Researcher: The target is an FCD domain-containing protein from bacteria: MCIKTYNQLMQRQESFLRKHYLFEMLIFEIYNTLQSFSPSSLNTVELFSELSPFLKARISFIMHSQTDASDLFKTHEEIIKYVADLLADKIFSIHVKNGGYYYEQVEK

The starting nanobody, numbered sequentially along its chain, is: QVQLQESGGGLVQPGGSLRLSCAASGSVLVVLINGWYRQAPGKQREQVATIKLFGPTRYADSVKGRFTISRDNAKNTVYLQMNSLKPEDTAVYYCNAIYLARNFRVGESWGQGTQVTVSS

The predicted pose of the binder on its target:
């Protein structure tokens, strides 16, 4: 996948999550969860399990009912990974190692 | 960009109470005040209490039963009620938030901190 096509996919994934009102809610919930478990590491399965029942149900409904979902996210874990990777990229204290994510405030 | 304004710190005797407030302001699409953290001299910053958008709160073991976090959505403010204060609660208390800016960029903000001192 070239850089241009990768960026287009990322924009489509963000737009999809925003269309379904998941983008900001998942950012907030995953951020809060990583801070709450600091400095312990959580993988995408554990992060999904910590979501509110509302968000779990919303994700499940969208994955089953939307025809364009499978082109953008193959599983709900890929949705979690997308948001957690975004947080790790944008929030200095969020790190990724061996498929796990953790919050640890470090000196700059 | 989001500004966090903490208030309510001070000097209090052991067994006393304080109520901290954290208010967010700024030109952003949406903000969530995540909770309260503290840092005592020579120690790393630690989580005290967090509050999720839809309900559950979490507390450090050392404050469970004594501290209560709550949110007032109308005022975009998060509170920390601190009861039965102990000398080991002495620290600078910080609130923290995550936000989406108008350009949909994700950002994190920390307050400047409010000093809580528990001593006789």
């Amino acid at each position: 996948m070239c850089i241009k096509t990768y960026n287009q996919l990322m924009q489509r994934q963000e737009s999809f999550l925003r269309k379904h009102y998941l983008f900001e809610m998942l950012i907030f919930e995953i951020y809060n969860t990583l801070q709450s478990f600091s400095p312990s590491s959580l993988n995408t399965v554990e992060l999904f399990s910590e979501l509110s029942p509302f968000l779990k149900a919303r994700i499940s409904f969208i994955m089953h009912s939307q025809t364009d979902a499978s082109d953008l996210f193959k599983t709900h874990e890929e949705i979690i990974k997308y948001v957690a990777d975004l947080l790790a990229d944008k929030i200095f204290s969020i790190h990724v190692k061996n498929g796990g994510y953790y919050y640890e405030q470090v000196e700059k | 960009q989001v500004q966090l304004q903490e208030s309510g710190g001070g000097l209090v005797q052991p067994g006393g109470s304080l109520r901290l407030s954290c208010a967010a302001s700024g030109s952003v699409l949406v903000v969530l005040i995540n909770g309260w953290y503290r840092q005592a001299p020579g120690k790393q910053r630690e989580q005290v209490a967090t509050i999720k958008l839809f309900g559950p709160t979490r507390y450090a073991d050392s404050v469970k039963g004594r501290f209560t976090i709550s949110r007032d959505n109308a005022k975009n403010t998060v509170y920390l009620q601190m009861n039965s204060l102990k000398p080991e609660d002495t620290a600078v208390y910080y609130c923290n938030a995550i936000y989406l800016a108008r350009n949909f960029r994700v950002g994190e903000s920390w307050g400047q901190g409010t000093q809580v001192t528990v001593s006789s």

Modeller: All structures and outcomes here are predictions, with no binding measurements behind them.

Researcher: The first variant changes the binder's valine 30 to arginine in CDR1. The valine rests against target Phe28.

Modeller: It ranks far worse than the starting design, which remains the reference. No reliable complex emerges; a long, charged side chain probably suits that aromatic surface poorly.

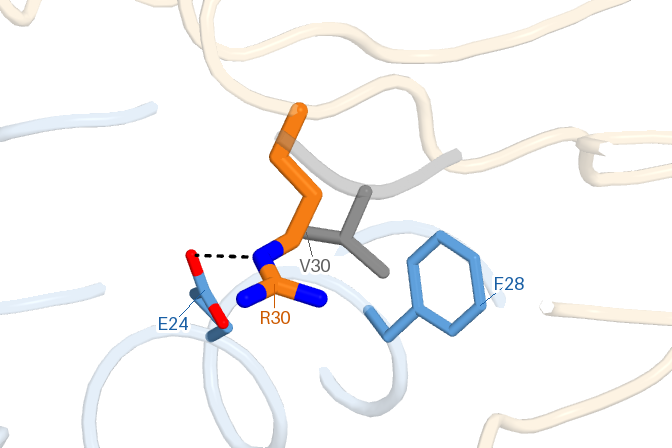
Valine 30 to arginine near target Glu24 and Phe28, with the old side chain gray, the new orange and target residues blue. Dashes in these pictures mark polar contacts in a single prediction; the text counts only contacts that most of the models share.

Researcher: What about leucine 53 to proline in CDR2? The leucine touches target Met25.

Modeller: Predicted affinity is lower, and the binding mode becomes uncertain. Proline may shorten the reach toward Met25 and distort the loop.

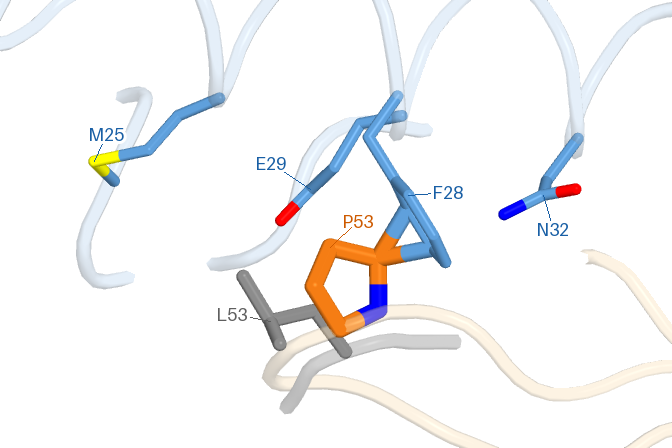
Leucine 53 to proline near target Met25 and Phe28.

Researcher: Take lysine 52 to leucine with phenylalanine 54 to valine. Lys52 forms a salt bridge with target Glu29, touches Asn32, and hydrogen-bonds to Thr33 and the Glu50 backbone. Binder Phe54 meets target Met25 and Phe54.

Modeller: The pair is computed to be very unfavorable, with no dependable placement. Losing the charge, the ring or both could be responsible.

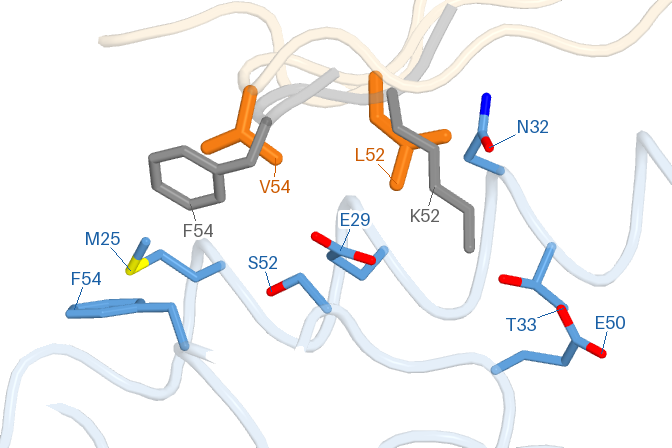
Lysine 52 to leucine and phenylalanine 54 to valine, overlaid on the reference pose near target Met25, Glu29 and Phe54.

Researcher: And threonine 50 to phenylalanine with phenylalanine 104 to histidine? Thr50 in CDR2 hydrogen-bonds to target Ser36, and Phe104 in CDR3 lies against target Arg18.

Modeller: This ranks far worse, and its pose is unresolved. A bulky ring replacing the hydroxyl at 50 may clash, but the mutations' effects can't be separated.

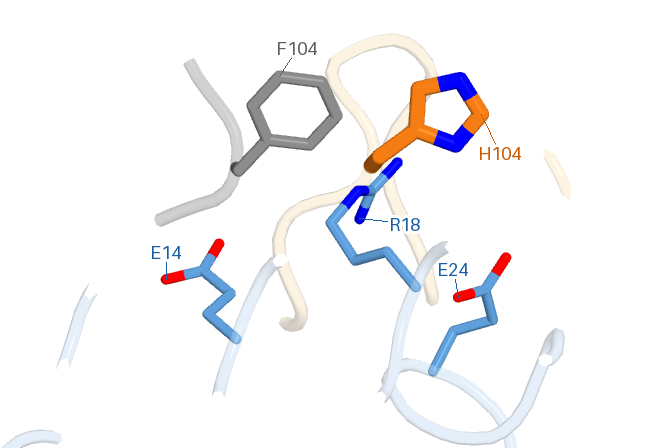
Phenylalanine 104 to histidine, overlaid on the reference pose near target Glu14 and Arg18.

Researcher: How does leucine 100 to isoleucine fare? This CDR3 leucine contacts target Phe23 and Glu24.

Modeller: It ranks better and becomes the reference. Ile100 keeps those neighbors and adds target Phe28, so earlier branching seems to fit this patch. The gain comes although binder Lys52 loses its bond to Thr33 and binder Arg58 loses contact with Ser36.

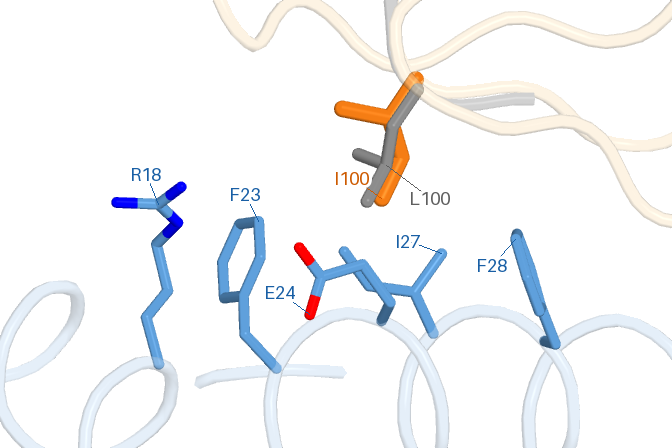
Leucine 100 to isoleucine among target Phe23, Glu24 and Phe28.

Researcher: Next is valine 30 to alanine. In this reference, the valine touches target Glu24 and Phe28.

Modeller: Predicted affinity is much lower, with no trustworthy pose. Given the arginine result too, the site appears to need a nonpolar side chain large enough to cover Phe28.

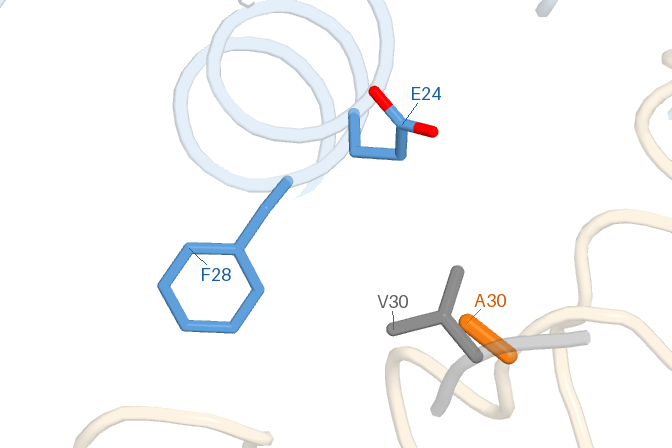
Valine 30 to alanine near target Glu24 and Phe28.

Researcher: What about asparagine 34 to threonine? This CDR1 asparagine sits against target Tyr31.

Modeller: That is computed to be strongly unfavorable, leaving the docking unclear. A short, branched side chain may fit beside the ring less well than a flat amide.

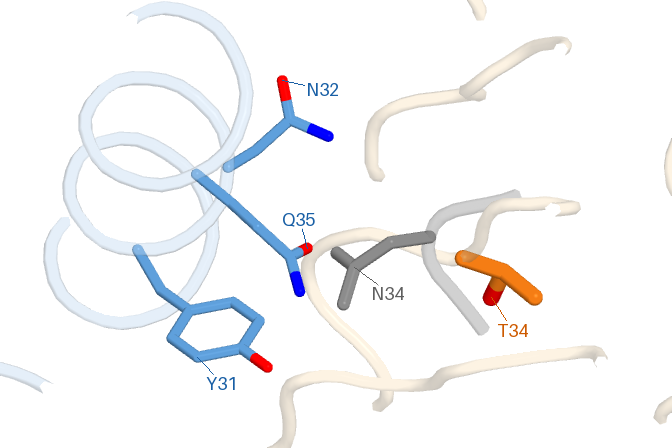
Asparagine 34 to threonine, overlaid on the reference pose near target Tyr31 and Asn32.

Researcher: Consider phenylalanine 54 to tyrosine, where the binder's ring meets target Met25 and Phe54.

Modeller: The variant ranks worse. Tyr54 keeps Met25 but loses target Phe54, even as binder Lys52 regains its Thr33 bond and binder Arg58 contacts Phe37. The hydroxyl may be awkward in this nonpolar spot.

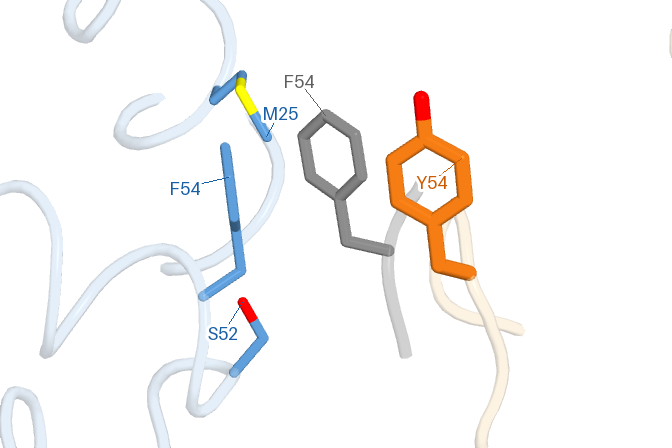
Phenylalanine 54 to tyrosine near target Met25 and Phe54.

Researcher: Now isoleucine 98 to asparagine with isoleucine 100 to leucine. In CDR3, Ile98 contacts target Ile27, Phe28, Tyr31 and Ile91, while Ile100 contacts Phe23, Glu24 and Phe28.

Modeller: Predicted affinity falls sharply, and no credible complex forms. The pair undoes the earlier gain and puts an amide among hydrophobic residues; both could contribute.

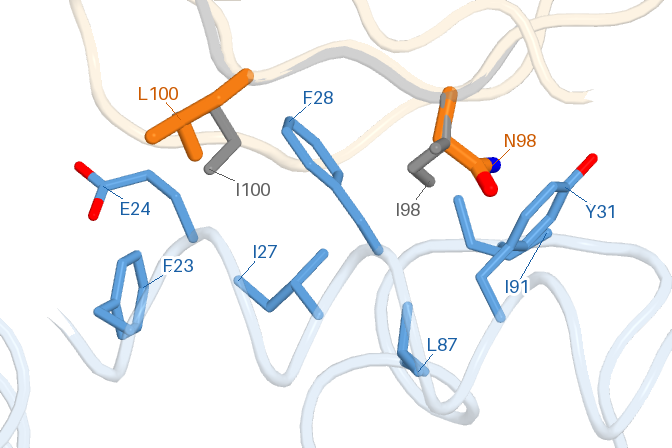
Isoleucine 98 to asparagine and isoleucine 100 to leucine, overlaid on the reference pose near target Ile27, Phe28 and Tyr31.

Researcher: What of asparagine 103 to serine with phenylalanine 104 to serine? Asn103 in CDR3 has no lasting target contact, and Phe104 leans on target Arg18.

Modeller: Together they are computed to be favorable, and both enter the reference. Ser104 hydrogen-bonds to target Glu14 and Arg18, while Ser103 makes no persistent contact. Those bonds may help, though neither mutation is isolated.

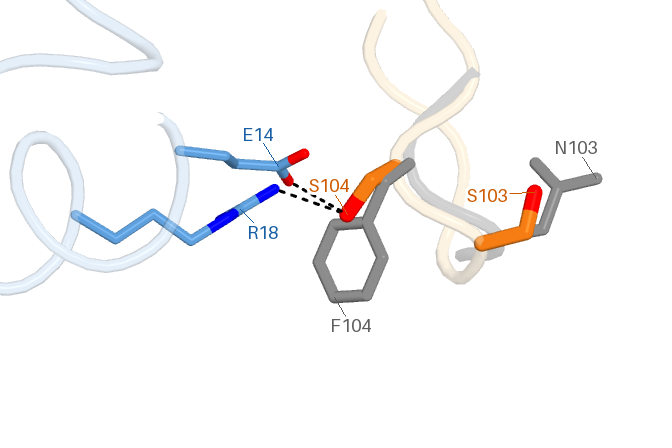
Asparagine 103 to serine and phenylalanine 104 to serine near target Glu14 and Arg18.

Researcher: And isoleucine 98 to asparagine alone? The isoleucine still meets target Ile27, Phe28, Tyr31 and Ile91.

Modeller: It ranks far worse, again without a settled pose. This mutation is damaging by itself, probably because it buries a polar group in a hydrophobic cluster.

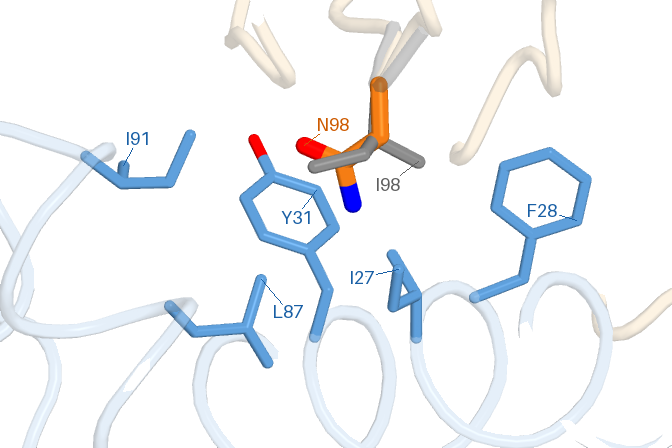
Isoleucine 98 to asparagine, overlaid on the reference pose near target Ile27, Phe28, Tyr31 and Ile91.

Researcher: Take isoleucine 100 to leucine with serine 104 to phenylalanine. Ile100 now touches target Phe23, Glu24, Ile27 and Phe28; Ser104 bonds to Glu14 and Arg18.

Modeller: Predicted affinity is far lower. Leu100 retains only Glu24 and Phe28, and Phe104 merely grazes Glu14. Contacts thin out at both sites, so either could explain the drop.

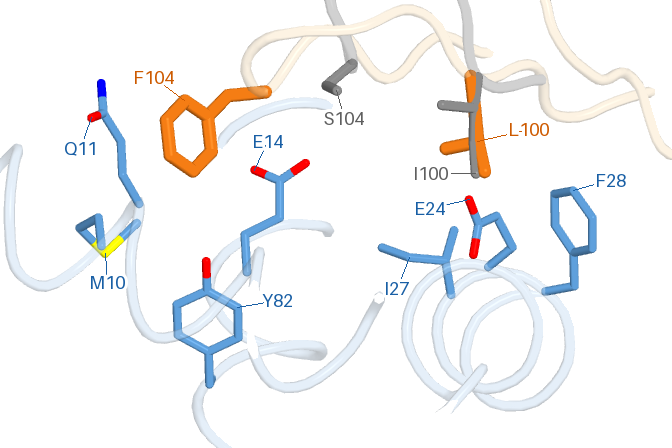
Isoleucine 100 to leucine and serine 104 to phenylalanine near target Glu14, Glu24 and Phe28.

Researcher: What about arginine 58 to tyrosine with glutamate 108 to histidine? Arg58 in CDR2 only brushes target Ser36 and Phe37. Glu108 in CDR3 hydrogen-bonds to target Tyr31 and Tyr103 and lies against them and Ile91.

Modeller: The combination is computed to be highly unfavorable, and its placement is uncertain. I suspect the loss of a carboxylate suited to tyrosine hydroxyls, but Tyr58 could contribute.

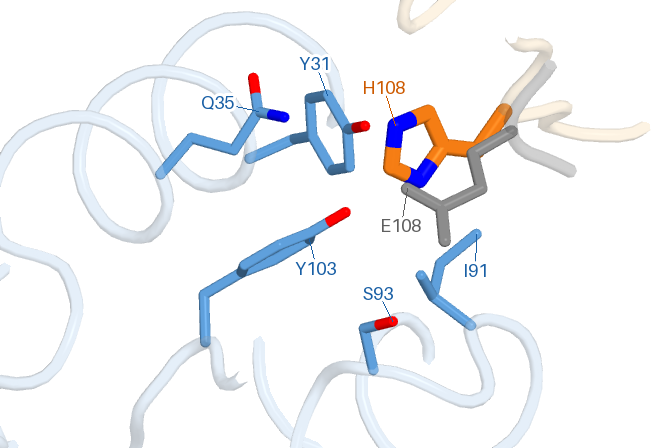
Glutamate 108 to histidine, overlaid on the reference pose near target Tyr31, Ile91 and Tyr103.

Researcher: How about valine 106 to proline in CDR3? The valine contacts target Ile27 and Lys90.

Modeller: Predicted affinity is higher, making this the reference. Pro106 keeps those contacts and adds target Leu86 and Leu87, while binder Arg105 settles against Lys90. The ring plausibly fills a nonpolar patch and steadies the loop.

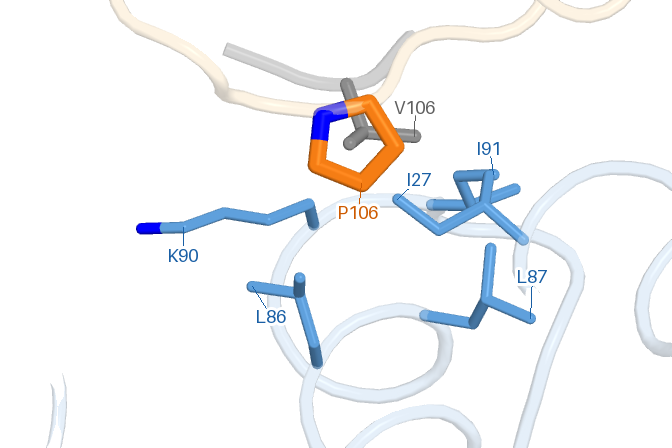
Valine 106 to proline among target Ile27, Leu86, Leu87 and Lys90.

Researcher: And asparagine 34 to glutamate, where the amide rests on target Tyr31?

Modeller: It ranks far worse, with no convincing pose. Since neutral threonine also fares badly, charge is unlikely to be the whole reason; asparagine's size and shape seem to matter.

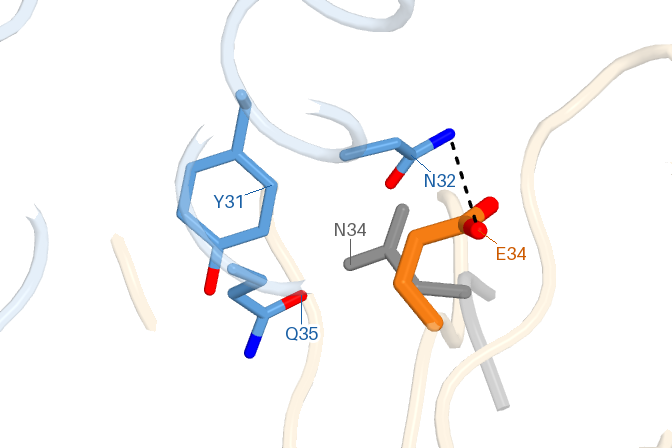
Asparagine 34 to glutamate near target Tyr31, Asn32 and Gln35.

Researcher: Consider proline 56 to glycine with serine 104 to phenylalanine. Pro56 in CDR2 has no sustained target contact; Ser104 bonds to target Glu14 and Arg18.

Modeller: This ranks better, and both mutations are kept. Phe104 lies against target Arg18 and Phe23, while Gly56 has no stable contact. Binder Tyr37, Leu53 and Phe54 gain contacts with target Gln35, Met25 and Glu29 respectively, and Ile100 loses Phe23. Glycine may let CDR2 settle, and Phe104 may fit better alongside Ile100 and Pro106, but neither earns the credit alone.

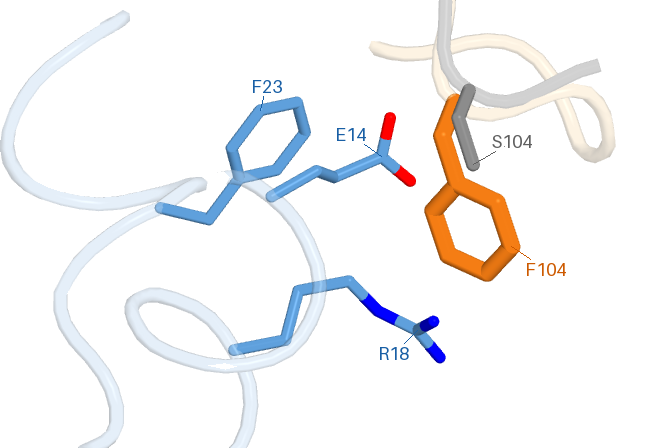
Serine 104 to phenylalanine near target Glu14, Arg18 and Phe23.

Researcher: Which design is best overall?

Modeller: That last variant, carrying Gly56, Ile100, Ser103, Phe104 and Pro106. It ranks far better than the start, with a confidently predicted interface. Its sequence is: QVQLQESGGGLVQPGGSLRLSCAASGSVLVVLINGWYRQAPGKQREQVATIKLFGGTRYADSVKGRFTISRDNAKNTVYLQMNSLKPEDTAVYYCNAIYIARSFRPGESWGQGTQVTVSS

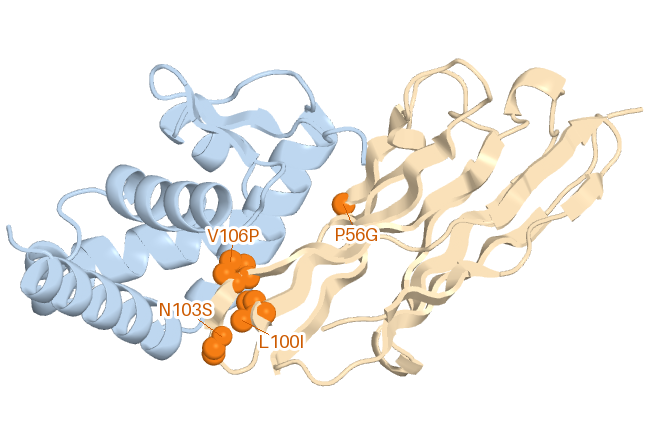
The final complex, with the target pale blue, the binder pale orange and side chains differing from the start as orange spheres.

Researcher: What does this target want from a binder?

Modeller: The predictions favor well-fitted nonpolar side chains around target Ile27 and Phe28: binder Val30, Ile98 and Ile100, with Pro106 reaching Leu86 and Leu87. Near target Met25 and Phe54, they favor binder Leu53 and Phe54.

Polar partners surround target Tyr31, notably binder Asn34, Asn96 and Glu108, while binder Thr50 and Lys52 bond to target Ser36 and the Glu50 backbone. The evidence for keeping 50, 52 and 108 comes from paired mutations, and Asn96 is untested. Position 104 can take serine or phenylalanine, apparently depending on the surrounding sequence.

The predictions argue against arginine or alanine at 30, threonine or glutamate at 34, proline at 53, an added hydroxyl at 54 and a polar amide at 98.